# Shaping a minibinder for a Hahella DUF1439 protein

The target is a DUF1439 domain-containing protein from Hahella. Its binding site is a largely hydrophobic surface of strands, bordered by helices and loops. The starting binder has 72 residues and meets it mainly through two helices. Every structure and binding outcome here comes from computation, with nothing measured in a lab.

Target: MRKYVAFVILLLMGSWASFSQAFGIVINDQQVTGLMSAVFPVRQTMGTWQVTLLNPVPEFLPGQQQVALAVDMQLQEGERQAKAWGKVSGQLAFDKKLQQLHLVRPKLVDFEVRGGDIEDAQPVLDGLRQYVGQDLPVIVLFDVKQMNLGLPLNPTAINVVNKGIAIEF

Starting binder: EELRKRAKFSPKLWKKMEKVLEEYQKLAKKKGPAVQAAVQFASLLLNIAQIAVGLLDGEDPEDIEITFSENQ

Predicted structure:
Amino acid sequence: MRKYVAFVILLLMGSWASFSQAFGIVINDQQVTGLMSAVFPVRQTMGTWQVTLLNPVPEFLPGQQQVALAVDMQLQEGERQAKAWGKVSGQLAFDKKLQQLHLVRPKLVDFEVRGGDIEDAQPVLDGLRQYVGQDLPVIVLFDVKQMNLGLPLNPTAINVVNKGIAIEF
Amino acid sequence: EELRKRAKFSPKLWKKMEKVLEEYQKLAKKKGPAVQAAVQFASLLLNIAQIAVGLLDGEDPEDIEITFSENQ
Repeated sequence: MRKYVAFVILLLMGSWASFSQAFGIVINDQQVTGLMSAVFPVRQTMGTWQVTLLNPVPEFLPGQQQVALAVDMQLQEGERQAKAWGKVSGQLAFDKKLQQLHLVRPKLVDFEVRGGDIEDAQPVLDGLRQYVGQDLPVIVLFDVKQMNLGLPLNPTAINVVNKGIAIEF
Repeated sequence: EELRKRAKFSPKLWKKMEKVLEEYQKLAKKKGPAVQAAVQFASLLLNIAQIAVGLLDGEDPEDIEITFSENQ
């Protein structure tokens, strides 16, 4: 009796997992937050400066197929510090032939000085604000072929949806 | 109006950013897909941060060094 009940439960669990992968998947904002938590904070040394990117805030704009990411920035050189905030955005474009997800026409959306102890940082960094709305180089967000993901089907579309990304097969 | 004449990234700065982003792509493809996407998105913000640091150092935008770092 008990071994048949456990067998039936295992079959039901296996059937549901297979079903969820057959038509399409959605990566929701909770999963995106988990992904960001695995990567941020990002720390880089840039000459005599140390840069820290932290507190990522993703956004999804499905009507325009756009995603954005905003972060806080700490720019530290010894005892000198500037605090800033920056936001970039771009359009998701899936290339079915290359099996690549691109971020097309990425842009600096905004940049703000938020504090620090470098007295002249505001007027200097305001020079960066003049580039708001200017295109940045395209990036490949990920490449299905080169990652050897073991997917049973190749994606046919990747779209921005409300609070997430939808992948269709 | 003068506000409509926004500056564009110079061709030299654009190419420096492009080369660094390509290096981030090569590094990122060794990682799982979730991490790859986040790293690539973050790489744009790192380029912006390098420009900010260059400006704080008194560099002209055309002369700012954009460098790749493997500390990701």

Changes always refer to binder residues, and each variant is compared with the best design so far.

Variant 1. Binder loop residue S69 grazes target Q44. Is S69E predicted to bind better or worse than the start? Prediction: neither, it's about the same. The glutamate only brushes target Q44 and T45, probably too lightly to matter. S69 stays.

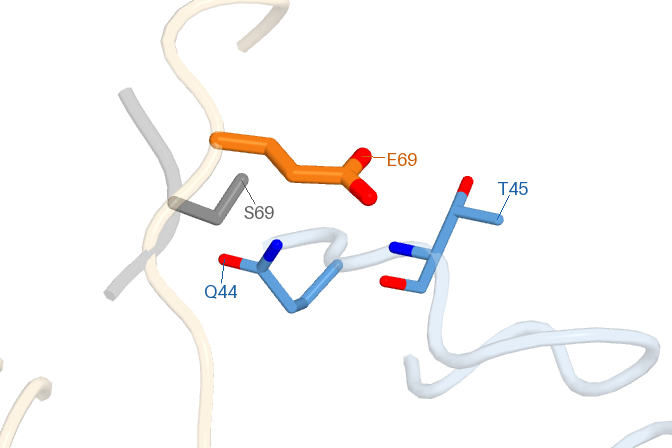
S69E beside target Q44 and T45, with the old side chain gray, the new one orange and target residues blue. Throughout, dashed lines are the polar contacts of just the one model drawn; a bond that most other predictions lack is treated as absent in the text.

Variant 2. Does Q36L+Q40A+L45F+T67E weaken or strengthen predicted binding? On the binder's second helix, Q36 touches target F142 and M147, Q40 hydrogen-bonds to the target V140 backbone, and L45 meets target L69, V71, M73 and V88. Binder loop residue T67 has no lasting contact. Prediction: it strengthens binding.

Binder L36 now meets target L141 and F142, A40 touches target I139, and E67 stays free. F45 gives up target M73 but adds L53, G86 and K87. Its ring may cover the hydrophobic strands more fully, though no single change can take the credit. All four carry forward.

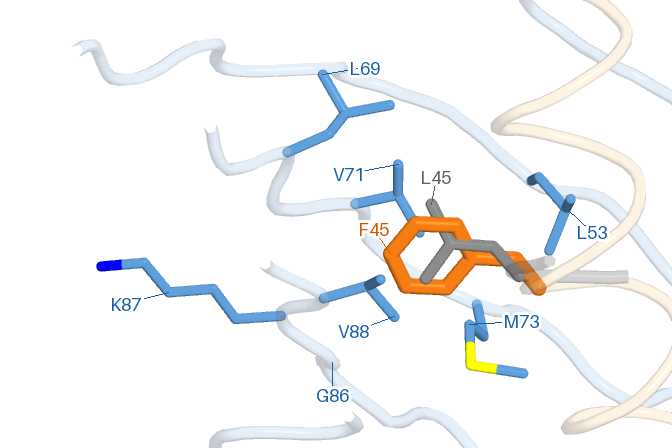
L45F among target L53, L69, V71, M73 and V88.

Variant 3. Binder I48, on the second helix, rests against target L128. Is I48R harmful or helpful to the complex? Prediction: very harmful. No reliable binding pose emerges, plausibly because a long, charged side chain suits this oily spot poorly. I48 stays.

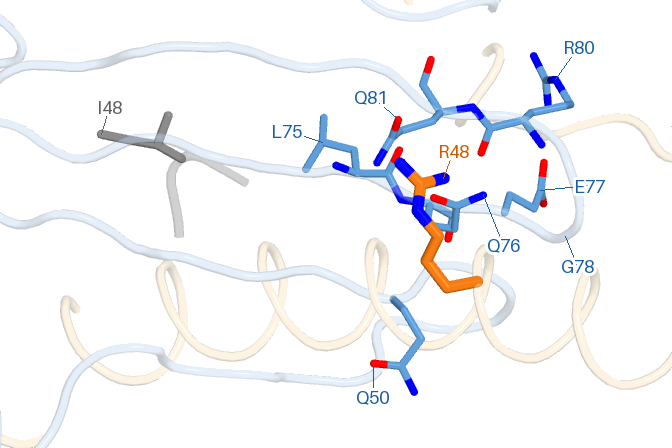
I48R overlaid on the earlier pose, with target L75, E77 and R80.

Variant 4. Binder loop residue A7 skims target Q134. If the binder carried A7S, would modelled binding get stronger? Prediction: no, it would stay about the same. Serine hydrogen-bonds to the target D135 backbone, perhaps merely replacing a bond to water. A7 stays.

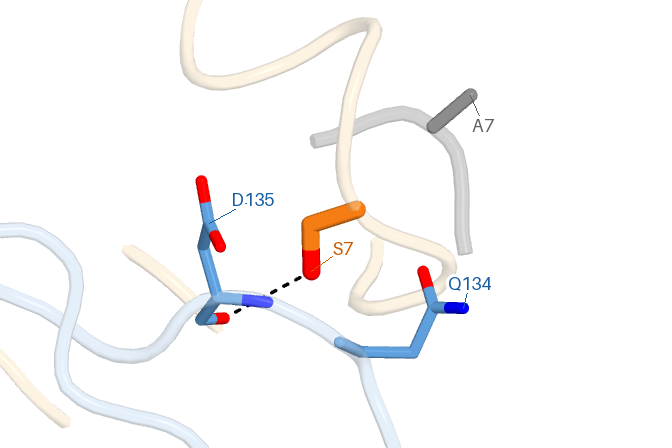
A7S near target Q134 and D135, with the old binder overlaid on the new pose.

Variant 5. Is E2D+W14F+A40F+I48V expected to bind better or worse than the best design so far? Binder E2 has no stable contact, first-helix W14 lies against target D135, L136 and P137, A40 meets target I139, and I48 meets target L128. Prediction: much worse; binding drops sharply. The pose is uncertain. Phenylalanine may crowd position 40 while smaller residues at 14 and 48 leave gaps, but these effects can't be separated. None is kept.

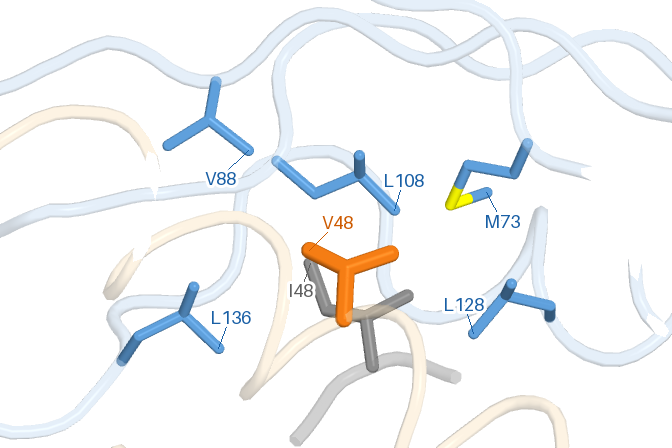
I48V with target M73, L108, L128 and L136.

Variant 6. Does K8Q+L21M+Q25L+F41L weaken or strengthen computed binding? Binder K8 brushes target Y131 and Q134 from a loop. On the first helix, L21 meets target P137 and I139, and Q25 meets target V140. Second-helix F41 reaches target V67, L69, L103 and L141. Prediction: it greatly weakens binding.

Binder Q8 rests on target Q134, while M21 and L25 keep the same partners. L41 gains target M36 but loses V67 and L103. The missing ring is a reasonable suspect, although it isn't tested alone. All four are dropped.

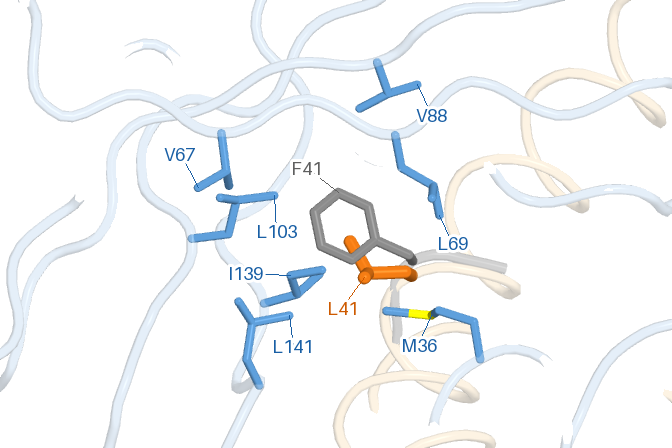
F41L among target M36, V67, L69, L103 and L141.

Variant 7. Is L13M+L21V+A38K+A42Q harmful or helpful? On the binder's first helix, L13 has no regular partner and L21 touches target P137 and I139. On the second, A38 meets target M36 and V39, and A42 meets target F40. Prediction: neither; roughly neutral.

Binder M13 grazes target Y131, V21 keeps both partners, and K38 keeps only target V39. Q42 touches target V42 and hydrogen-bonds to the target V39 backbone. Small gains and losses may cancel, and none of these changes carries forward.

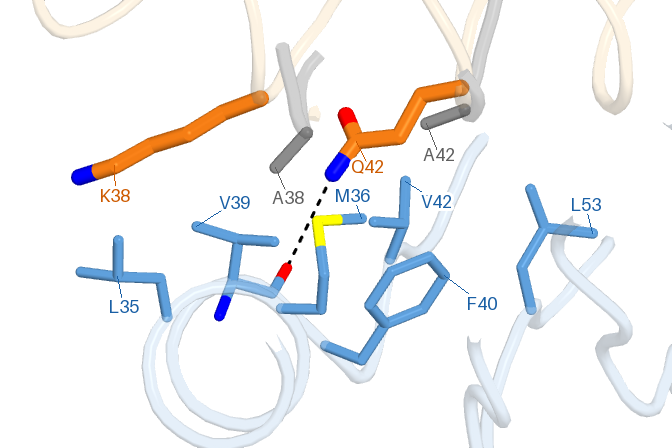
A38K+A42Q beside target M36, V39, F40 and V42.

Variant 8. If the binder carried E18F+Q25M+L36F+A49Y, would predicted binding get stronger? First-helix E18 and Q25 touch target P137 and V140, respectively. Second-helix L36 meets target L141 and F142, and A49 meets target M46 and V51. Prediction: no, it would weaken sharply instead. The binder can't be placed with confidence. Three new rings may overcrowd the interface, but the culprit is unknown. The set is discarded.

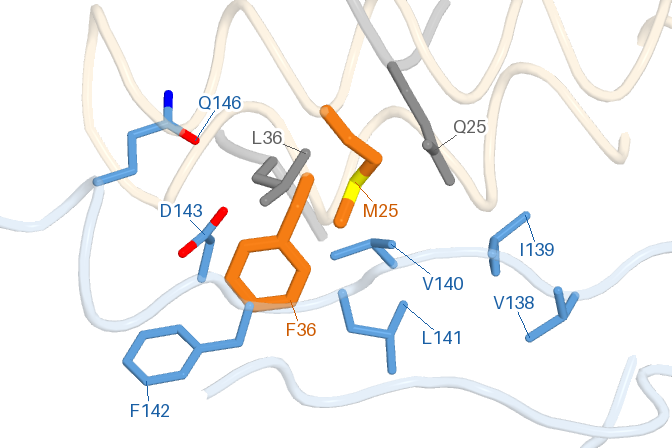
L36F+Q25M overlaid on the earlier pose, near target V140, L141 and F142.

Variant 9. Binder S43, on the second helix, makes no persistent target contact. Is S43T predicted to bind better or worse? Prediction: neither, it's about the same. Threonine also lacks a partner, which probably explains the indifference. S43 stays.

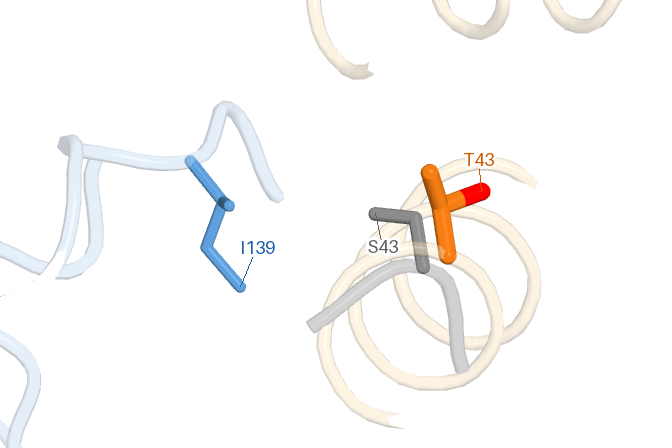
S43T with target I139.

Variant 10. Binder loop residue K8 lightly touches target Y131 and Q134. Does K8R weaken or strengthen modelled binding? Prediction: neither; it's steady. Arginine only skims target Q134, and keeping the same charge at the rim likely alters little. K8 stays.

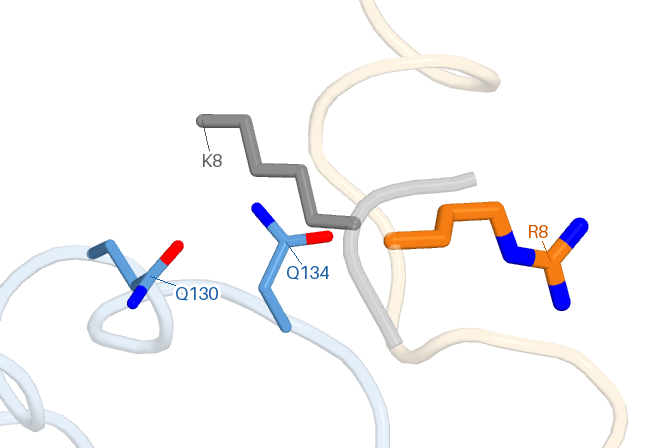
K8R beside target Q130 and Q134.

Variant 11. Binder A42 sits against target F40. Is A42I harmful or helpful? Prediction: strongly harmful. Isoleucine touches more of the target, meeting V39, F40 and V42. Elsewhere, however, binder F9 loses target L136, L21 loses target I139, and Y24 loses its hydrogen bond to target Q44.

Glutamine is tolerated here in variant 7, so size alone is an unlikely cause. Isoleucine branches right beside the backbone and may nudge the binder out of position, where flexible glutamine can bend away. A42 stays.

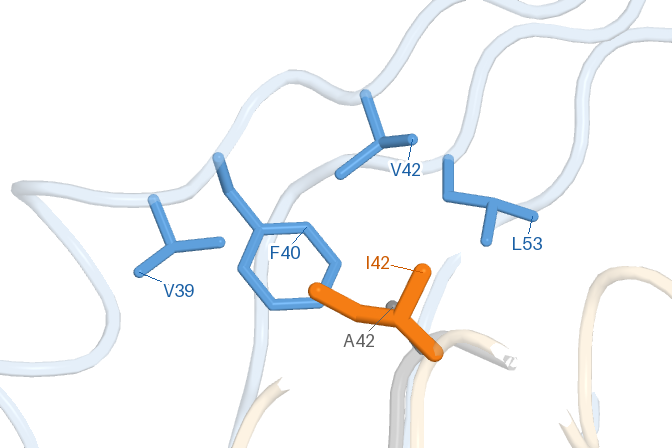
A42I among target V39, F40, V42 and L53.

Variant 12. Binder V35, just before the second helix, leans on target V39. Would V35A make computed binding stronger? Prediction: no, it would stay about the same. Alanine scarcely reaches that residue, suggesting the contact contributes little. V35 stays.

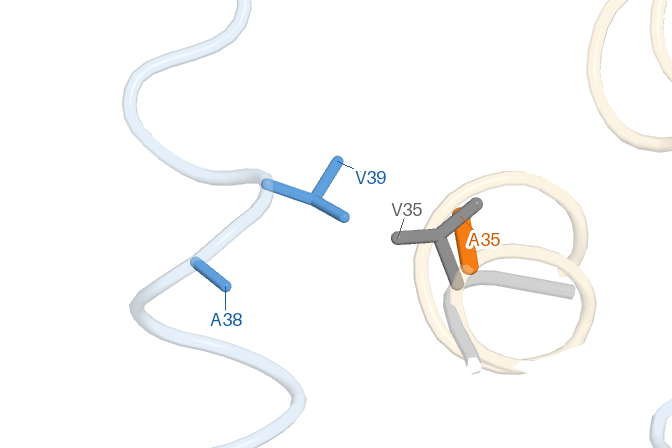
V35A beside target A38 and V39.

Variant 13. Is E2Q+R6Y+A28K+F45A expected to bind better or worse? Binder E2 and A28 lack regular partners, R6 grazes target Q134, and F45 spreads across the target's strands, including L53, L69, V71 and V88. Prediction: far worse. No dependable pose is found. Losing the ring probably hollows out the interface, though the other changes may contribute. None is kept.

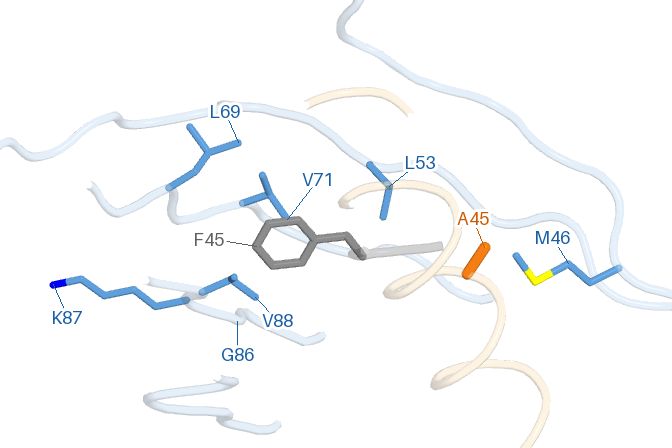
F45A overlaid on the earlier pose, with target L53, L69, V71 and V88.

Variant 14. Does Y24F+K29R+L36I+L55I weaken or strengthen predicted binding? On the binder's first helix, Y24 hydrogen-bonds to target Q44 and K29 touches target Q146. On the second, L36 meets target L141 and F142, while L55 skims target V124, G127 and L128. Prediction: it weakens binding severely. The pose is too uncertain to show why. Removing tyrosine's hydroxyl could matter, as could moving two branch points closer to the helix backbone. All four are dropped.

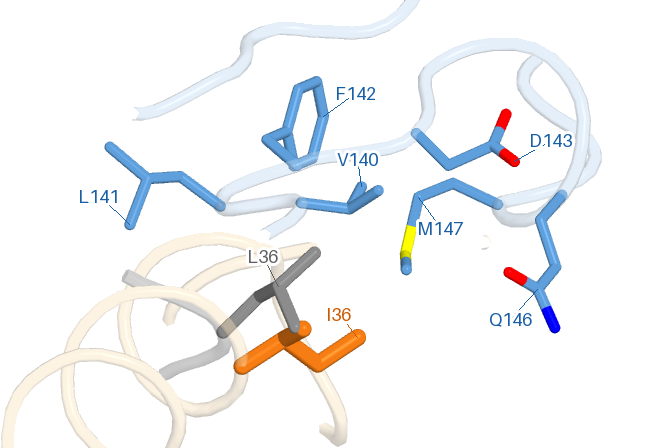
L36I near target V140, L141, F142 and M147.

Variant 15. Binder K29, late in the first helix, rests on target Q146. Is K29Y harmful or helpful? Prediction: helpful. Tyrosine lies against target D143 and Q146, hydrogen-bonds to target Q100 and D143, and forms a backbone hydrogen bond with Q146. A ring with a polar tip seems well suited to this polar edge. K29Y carries forward.

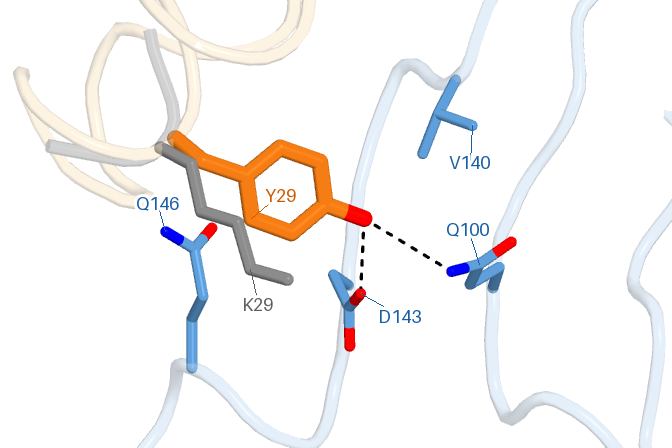
K29Y with target Q100, D143 and Q146.

Variant 16. Binder Q50, on the second helix, touches target M46. If the binder carried Q50L, would modelled binding get stronger? Prediction: yes, it would. Leucine keeps the same partner and is probably a better match for nonpolar methionine. The gain comes even though binder Y29 loses its hydrogen bond to target Q100. Q50L is kept.

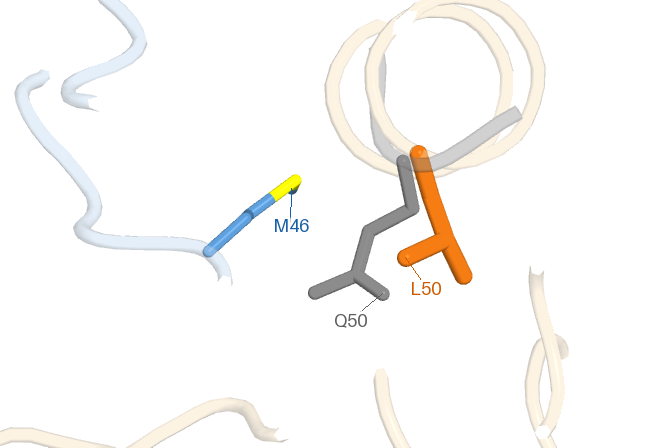
Q50L beside target M46.

The overall best design is variant 16, carrying K29Y+Q36L+Q40A+L45F+Q50L+T67E. It is predicted to bind far better than the start, with a confidently modelled interface.

Final binder: EELRKRAKFSPKLWKKMEKVLEEYQKLAYKKGPAVLAAVAFASLFLNIALIAVGLLDGEDPEDIEIEFSENQ

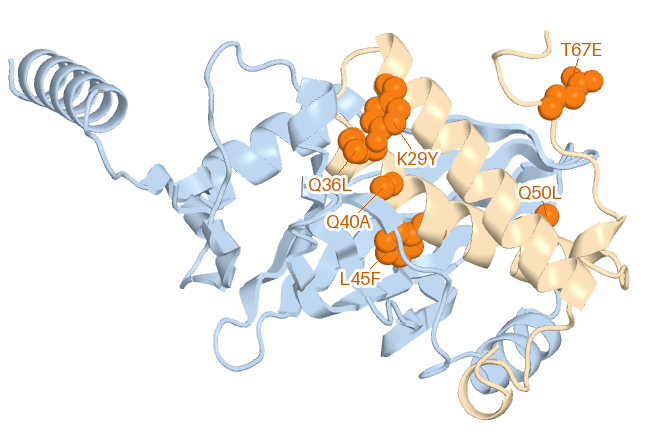
The final complex, with the target pale blue, the binder pale orange and side chains that differ from the start as orange spheres.

For this target, the predictions favor a hydrophobic second helix on the binder. Aromatic F41 and F45 cover the target's strands, supported by aliphatic L36, L44, L46 and I48, while L50 meets target M46. Alanine fits at binder positions 40 and 42. Alongside, binder W14 and L21 flank target P137, and Y24 and Y29 offer hydrogen bonds to target Q44 and D143. Single changes support the choices at 29, 42, 48 and 50; the others rest on grouped changes or modelled contacts.

The predictions are largely indifferent to the mild changes tried at binder positions 7, 8, 35, 43 and 69. They argue against arginine at 48 and isoleucine at 42 and, less certainly, against removing the rings at 41 and 45 or adding rings at 40 and 49.